Researcher: The target is a short chain dehydrogenase from Actinomycetota, and the sequence may be one domain of it.
Target sequence: MNLSVAPKEIPGHGLLDGKVVVVTAAAGTGIGSATARRALAEGADVVISDHHERRLGETAAELAALGLGRVESVLCDVTSSVQVDALIDSTTARMDRLDVLVNNAGLGGQTPVADMTDDEWDRVLDVSLTSVFRATRAALRYFRDARTAE
Starting binder: GRPRRPRIITIELAVDHGGRHPRYARMNVVIPPDDDDDDDDDEDIERLLRFARSLAFVMYREFSRRSKRRPRAFFRVFLAS

Modelled complex:
């Protein structure tokens, strides 16, 4: 394959037909966008989020160009409980449901531990660990409330 | 009743590229709980679980694209409800 785009996505098996998937920290060319692409290949509609507005928009356009499911983007700083709650609320308002949340946000180990400040360590935990709690809490509340309403 | 299906799947990948610190990635996948009206929901949940497990392969492939050596990878899957 010598195209200017990545190799064609491996065909899906319809694992996510009719489902809605949210992927956090999905802007760019890493694991998050690859996960979104996999979800689309499995028949999902996808909401991607990231705090980097320009890269998020570019990634959403690239995913939409695949001609698969619906792609939406929501700007979200995962260190903000308000924005994380709004991500889930916006997803369910726009897509009518949420079926899968993929927590992908995290900061890699760029500073050796011996050189980290306490503030830097707290930031790593907030982005990599507490953000998972915030998003999971919002998704589980939605799942609970959707079951009760039925 | 049947055992509860997991609602949170944690996939951890540690990749050793040789000569550098291992790189770590973690992905948490949250899916709806099982419904008490189980048989139709069982197939849907199983499909979601298959998708979640396939993300380990997606993570491995993304890390492998940048290595001249075949990385050694360790996967851990934690299931919680």
Every structure and every binding effect we discuss is calculated, not measured in a laboratory. Start with the candidate carrying R47M and R65S, both in the binder's helix 1. Is its binding tighter, looser or the same?

Modeller: Looser, by prediction, so the starting design remains the best design so far. R47 packs on the target's L15, and M47 still does. R65 only grazes the target's T29, and S65 loses even that. Losing two positive charges may contribute, but the contacts don't settle it.

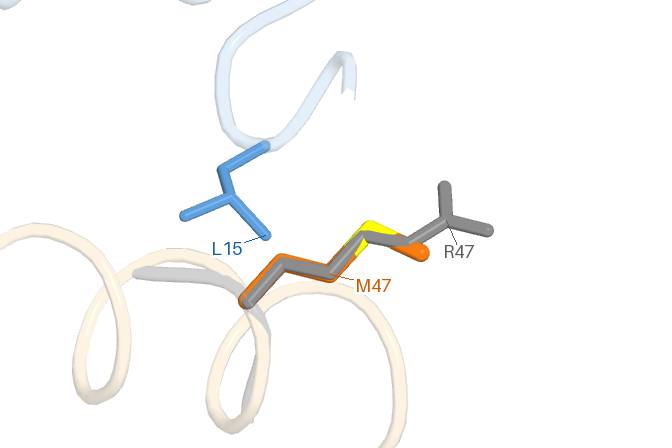
Close-up of R47M beside the target's L15, with the old side chain in gray, the new one in orange and the target in blue. Here and below, any dashes link polar atoms that lie close in one sampled model; the text goes by what most predictions agree on, which may be fewer bonds.

Researcher: Take I8R in strand 1 with R26N and M27P in strand 2. Does this combination reduce how well the binder holds onto the target?

Modeller: Yes, the predicted hold is greatly reduced, and the best design so far stays as it was. In that design, I8 packs on the target's T136 and M27 on its V102, while R26 makes only slight contact with N103, S128 and L129. With all three substitutions, the binder can no longer be placed reliably, so there are no new contacts to trust. Putting a charge where greasy I8 sat is a plausible contributor, but the three changes aren't separated.

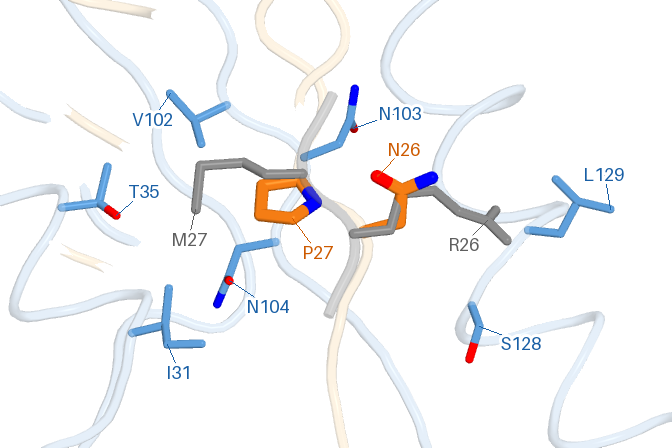
Close-up of M27P and R26N, with the target's I31, T35, V102, N103, N104, S128 and L129.

Researcher: Next, P32M in the loop after strand 2, with M59L in helix 1. A help, a hindrance or neither?

Modeller: A large hindrance, according to the model; neither substitution is kept. P32 packs on the target's D99 and F143. M32 keeps F143 and gains a backbone-to-backbone hydrogen bond with D99, but no longer packs on D99. L59 still packs on I31, as M59 does. Elsewhere, D44 loses its salt bridge with the target's K19, and V58 loses A34. These modest shifts don't explain so large a drop.

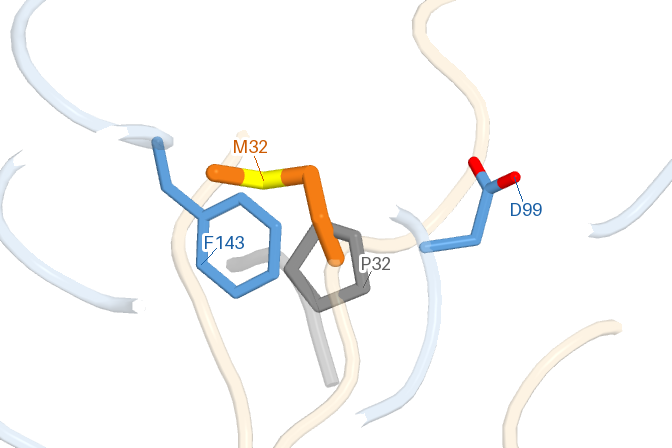
Close-up of P32M, with the target's D99 and F143.

Researcher: What is the net effect when the best design so far receives N28T in strand 2 and P33N in the following loop?

Modeller: No net effect is predicted, and the starting design still leads. T28 keeps the backbone pairing with the target's N103 and the packing on V132, though it no longer packs on N103. P33 packs on F143 and R147, whereas N33 has no lasting contact. Threonine is small and polar, like asparagine, which may be why the strand tolerates it.

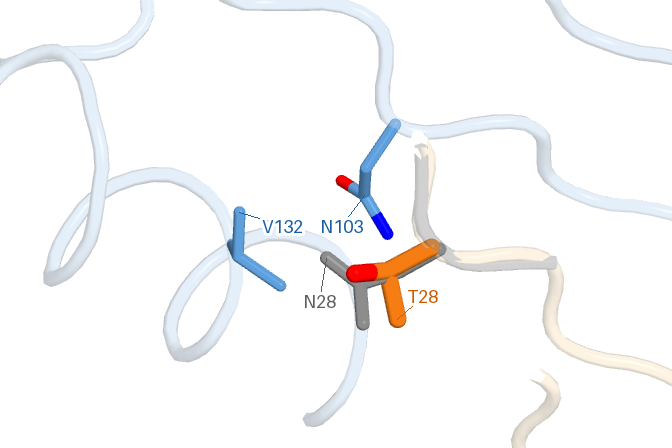
Close-up of N28T, with the target's N103 and V132.

Researcher: Now R7H in strand 1, with V58K and E62R in helix 1. Is the effect on affinity positive, negative or null?

Modeller: Strongly negative, as computed, and nothing is carried forward. R7 touches nothing on the target, and neither does H7. V58 packs on the target's A34 and R38, but K58 sits near R38 with the same positive charge. E62 packs on I31 and A34, and R62 instead makes a side-chain hydrogen bond to the backbone of T29. Repulsion between K58 and R38 is a likely contributor, though E62R could share the blame.

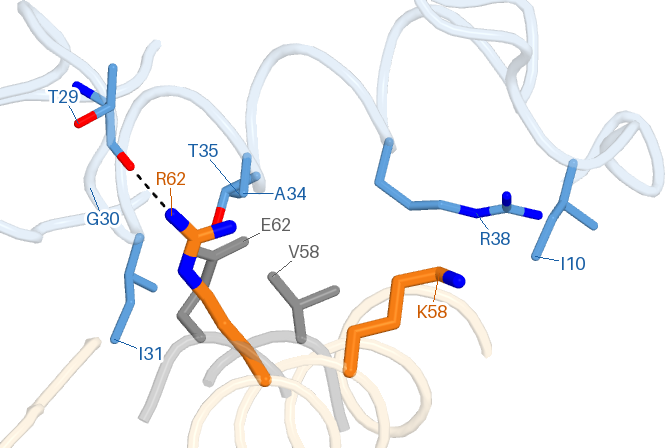
Close-up of E62R and V58K, with the target's I10, T29, G30, I31, A34, T35 and R38.

Researcher: What consequence do R47H and F51S, both in helix 1, have for binding?

Modeller: Binding is predicted to become much weaker, so the starting design is retained. There, R47 packs on the target's L15, and F51 packs on L16, R38 and A39. The altered binder has no reliable placement, so its contacts can't be read. Serine is probably too small and polar to replace the broad aromatic ring of F51, but R47H is not tested apart from it.

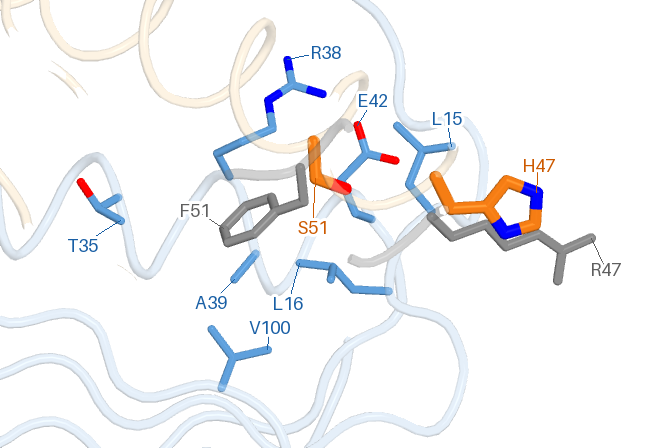
Close-up of F51S and R47H, with the target's L15, L16, T35, R38, A39, E42 and V100.

Researcher: Give me a verdict on P32R in the loop, paired with F74E in strand 3: tighter, looser or the same?

Modeller: Tighter, by prediction. This becomes the best design so far, and both substitutions are carried forward. P32 packs on the target's D99 and F143. R32 keeps both contacts, adds a backbone-to-backbone hydrogen bond with D99 and forms a salt bridge with it, despite lying near the positive K19 and R97. Residue 74 has no target contact before or after. The opposite charges of R32 and D99 are the likeliest reason for the gain, since M32 had the backbone bond but not the charge.

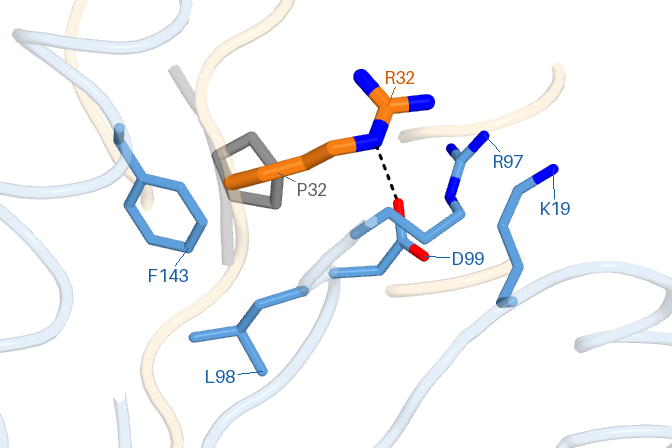
Close-up of P32R, with the target's K19, R97, L98, D99 and F143.

Researcher: With those in place, does adding R4G in the N-terminal loop and R50S in helix 1 reduce the hold on the target?

Modeller: No, the predicted hold is essentially unaffected, and the P32R, F74E design stays in front. R4 packs on the target's R147 although both are positive, and G4 loses that contact. D35 gains a salt bridge with R147. At position 50, the smaller serine still packs on L15, as arginine does, which may be why the swap costs little.

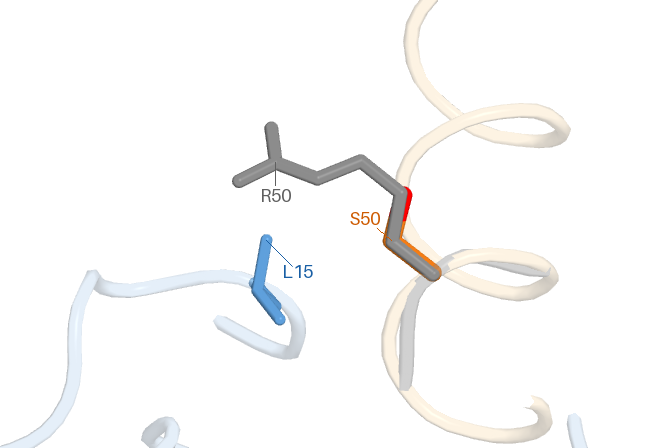
Close-up of R50S, with the target's L15.

Researcher: Consider R26E in strand 2 with D44W and E62F in helix 1. A help or a hindrance, or neither?

Modeller: A hindrance, in the model's estimate, so none of the three is kept. R26 merely brushes N103, and E26 loses it. D44 has a salt bridge with the target's K19; W44 gives that up but packs on L16, K19 and V100. E62 packs on G30, I31 and A34, and F62 adds T29. The binder therefore gains greasy packing and still ranks lower, which the contacts leave unexplained.

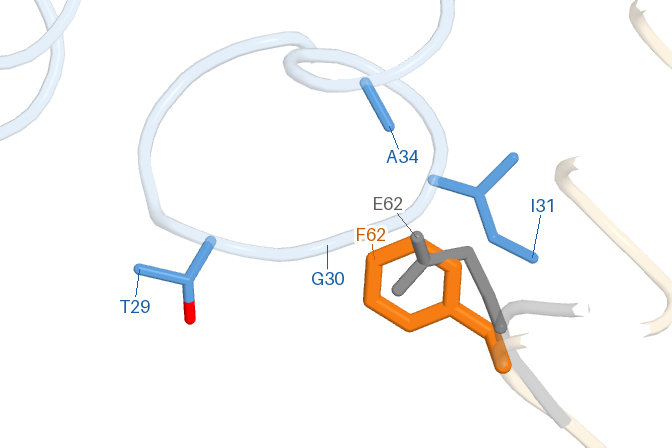
Close-up of E62F, with the target's T29, G30, I31 and A34.

Researcher: What is the net effect of Y24R in strand 2 and L55I in helix 1?

Modeller: A large net loss in predicted binding; the best design so far is unchanged. Residue 24 doesn't touch the target in either form, and I55 packs on the target's T35 just as L55 does. Elsewhere, D44 loses its salt bridge with K19 and L48 its packing on V100, while M27 gains N104. Nothing here accounts for the size of the loss.

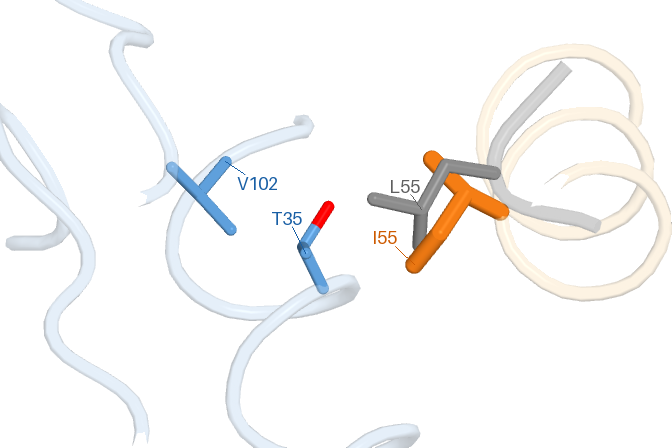
Close-up of L55I, with the target's T35 and V102.

Researcher: And I8Q in strand 1, M27K in strand 2 and R47I in helix 1: positive, negative or null for affinity?

Modeller: Strongly negative, as predicted, and all three are dropped. In the best design so far, I8 lightly touches T136, M27 packs on V102 and R47 packs on L15. The new binder cannot be positioned with confidence, so its contacts are unknown. A positive charge at position 27, beside greasy V102, may be part of the problem, but the other two changes cloud the picture.

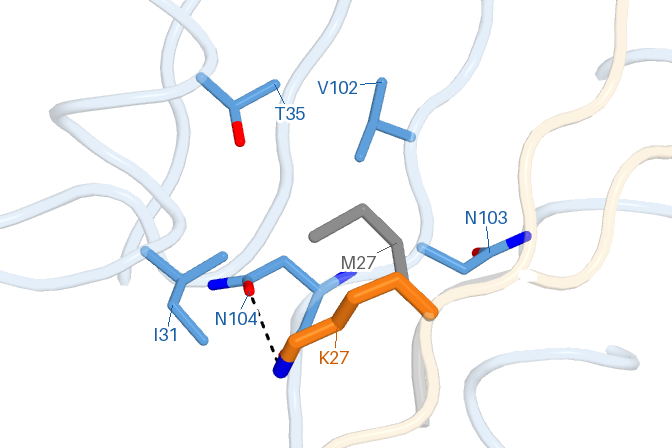
Close-up of M27K, with the target's I31, T35, V102, N103 and N104.

Researcher: What consequence do D35H, in the loop before helix 1, and R50L, in the helix, have for binding?

Modeller: None to speak of; predicted binding is about the same, and the leading design is kept. D35 lies near the target's E150, with both negative, and H35 has no lasting contact. L50 still packs on L15. Leucine's greasy side chain suits that neighbor, which may be why losing the arginine is tolerated.

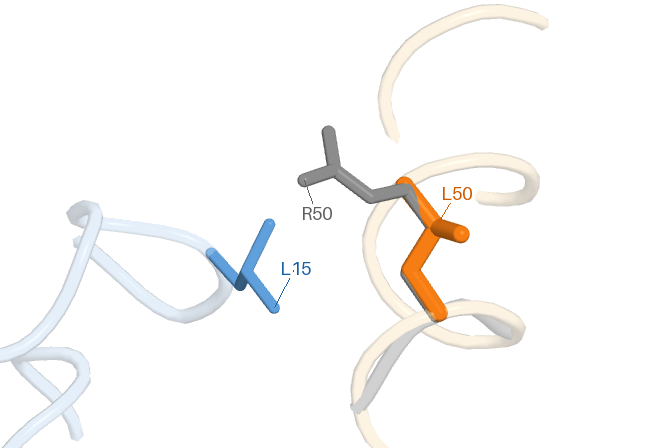
Close-up of R50L, with the target's L15.

Researcher: Is the candidate with M27Y in strand 2 and R50F in helix 1 tighter, looser or the same?

Modeller: Much looser, by prediction, so neither is adopted. M27 packs on V102, but Y27 leaves it for I31 and N104. F50 keeps L15 and adds H13. R32 gains side-chain hydrogen bonds to Y142 and to the backbone of L98, while D44 loses its salt bridge with K19 and R47 its packing on L15. Tyrosine's bulk may fit poorly beside V102, although R50F is not ruled out as a cause.

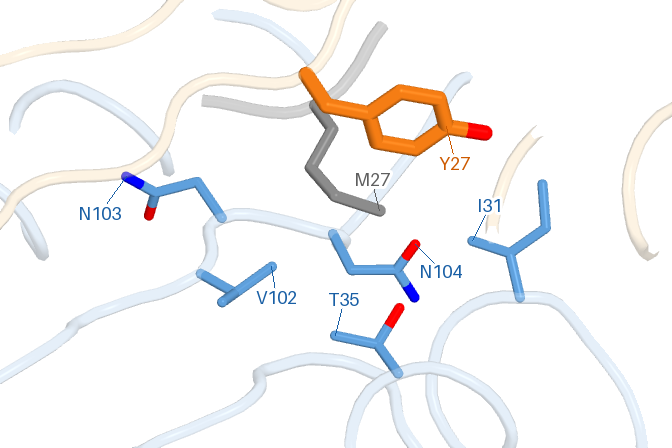
Close-up of M27Y, with the target's I31, T35, V102, N103 and N104.

Researcher: Does combining R4D, in the N-terminal loop, with E62F, in helix 1, reduce the hold?

Modeller: Yes, the predicted hold is reduced, and the best design so far stands. R4 packs on R147, but D4 scarcely reaches it. F62 keeps G30 and I31 and loses A34. E62F has now accompanied two predicted losses with different partners. Exchanging a charged side chain for a greasy aromatic one may suit this spot poorly, but neither candidate isolates it.

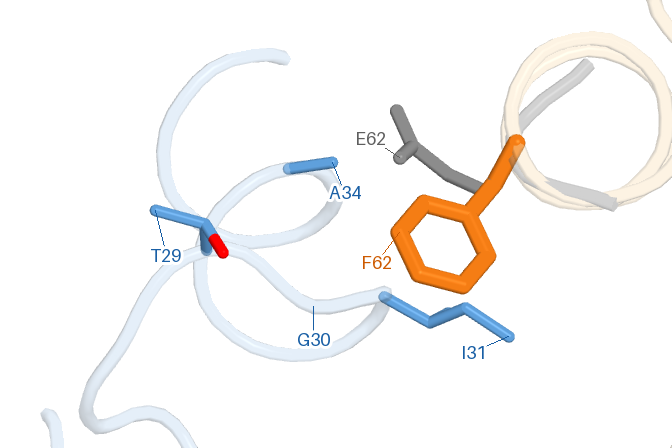
Close-up of E62F in the R4D candidate, with the target's T29, G30, I31 and A34.

Researcher: Try N28T again, now with D34R in the loop and V77L in strand 3. A help, a hindrance or neither?

Modeller: A help, according to the prediction. All three join P32R and F74E in the new best design so far. T28 keeps its backbone hydrogen bonding with N103 and its packing on V132, but gives up N28's side-chain hydrogen bond to N103. Residues 34 and 77 touch nothing on the target before or after, and M27 gains packing on N104. The contacts don't show which substitution brings the gain.

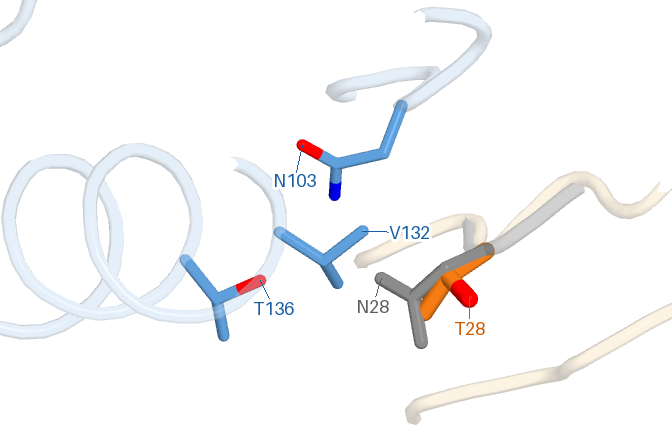
Close-up of N28T in the D34R, V77L candidate, with the target's N103, V132 and T136.

Researcher: What happens to binding when that design receives M27Q in strand 2 and L48D in helix 1?

Modeller: A net gain is predicted, and both substitutions enter the best design so far. M27 packs on V102 and N104. Q27 keeps both and adds side-chain hydrogen bonds to T35 and N104. L48 packs on K19 and V100, while D48 has no lasting contact. The binder also shifts on the target: D44 loses K19, and R32 gains a side-chain hydrogen bond to the backbone of L98. An uncharged polar side chain at 27 probably suits its polar neighbors, but L48D is not tested separately.

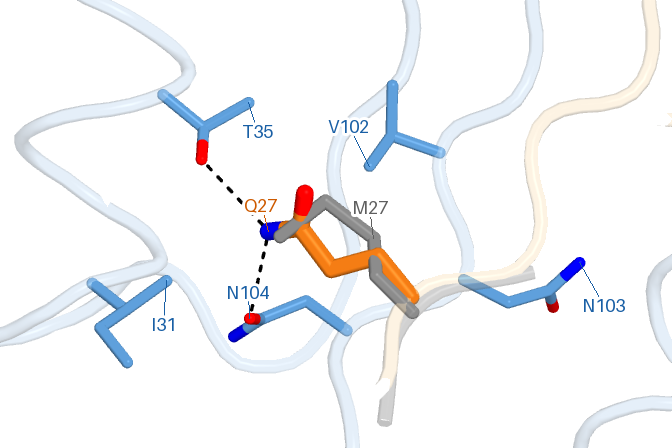
Close-up of M27Q, with the target's I31, T35, V102, N103 and N104.

Researcher: Which design is best overall?

Modeller: This one, carrying M27Q, N28T, P32R, D34R, L48D, F74E and V77L. It is predicted to bind far better than the starting design.
Final binder: GRPRRPRIITIELAVDHGGRHPRYARQTVVIRPRDDDDDDDDEDIERDLRFARSLAFVMYREFSRRSKRRPRAEFRLFLAS

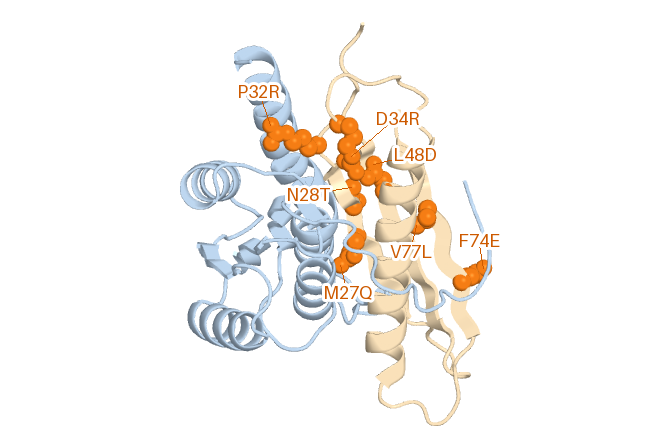
The whole final complex, with the target in pale blue, the binder in pale orange and the side chains that differ from the start as orange spheres.

Researcher: So what does this target want from a binder?

Modeller: The predictions favor a strand paired with the target's own strand: binder residues 28 and 30 bond through their backbones to N103 and L101. Threonine is acceptable at 28. Position 27 favors an uncharged polar side chain that reaches T35 and N104; proline, lysine and tyrosine there all accompany large predicted losses. Position 32 favors arginine, which can pair with D99, over methionine.

On helix 1, the predictions favor keeping F51 against L16, and greasy L55, V58, M59 and F63 over I31, A34 and T35. Avoid a positive charge at 58, near R38. Keep E62, since both arginine and phenylalanine there coincide with losses. Keep R47 too: methionine, histidine and isoleucine all appear in weaker candidates. Position 50 is more forgiving, accepting serine or leucine against L15.

Most of these lessons come from substitutions made together, so they are leanings rather than rules. More packing alone is no guarantee of a better predicted binder.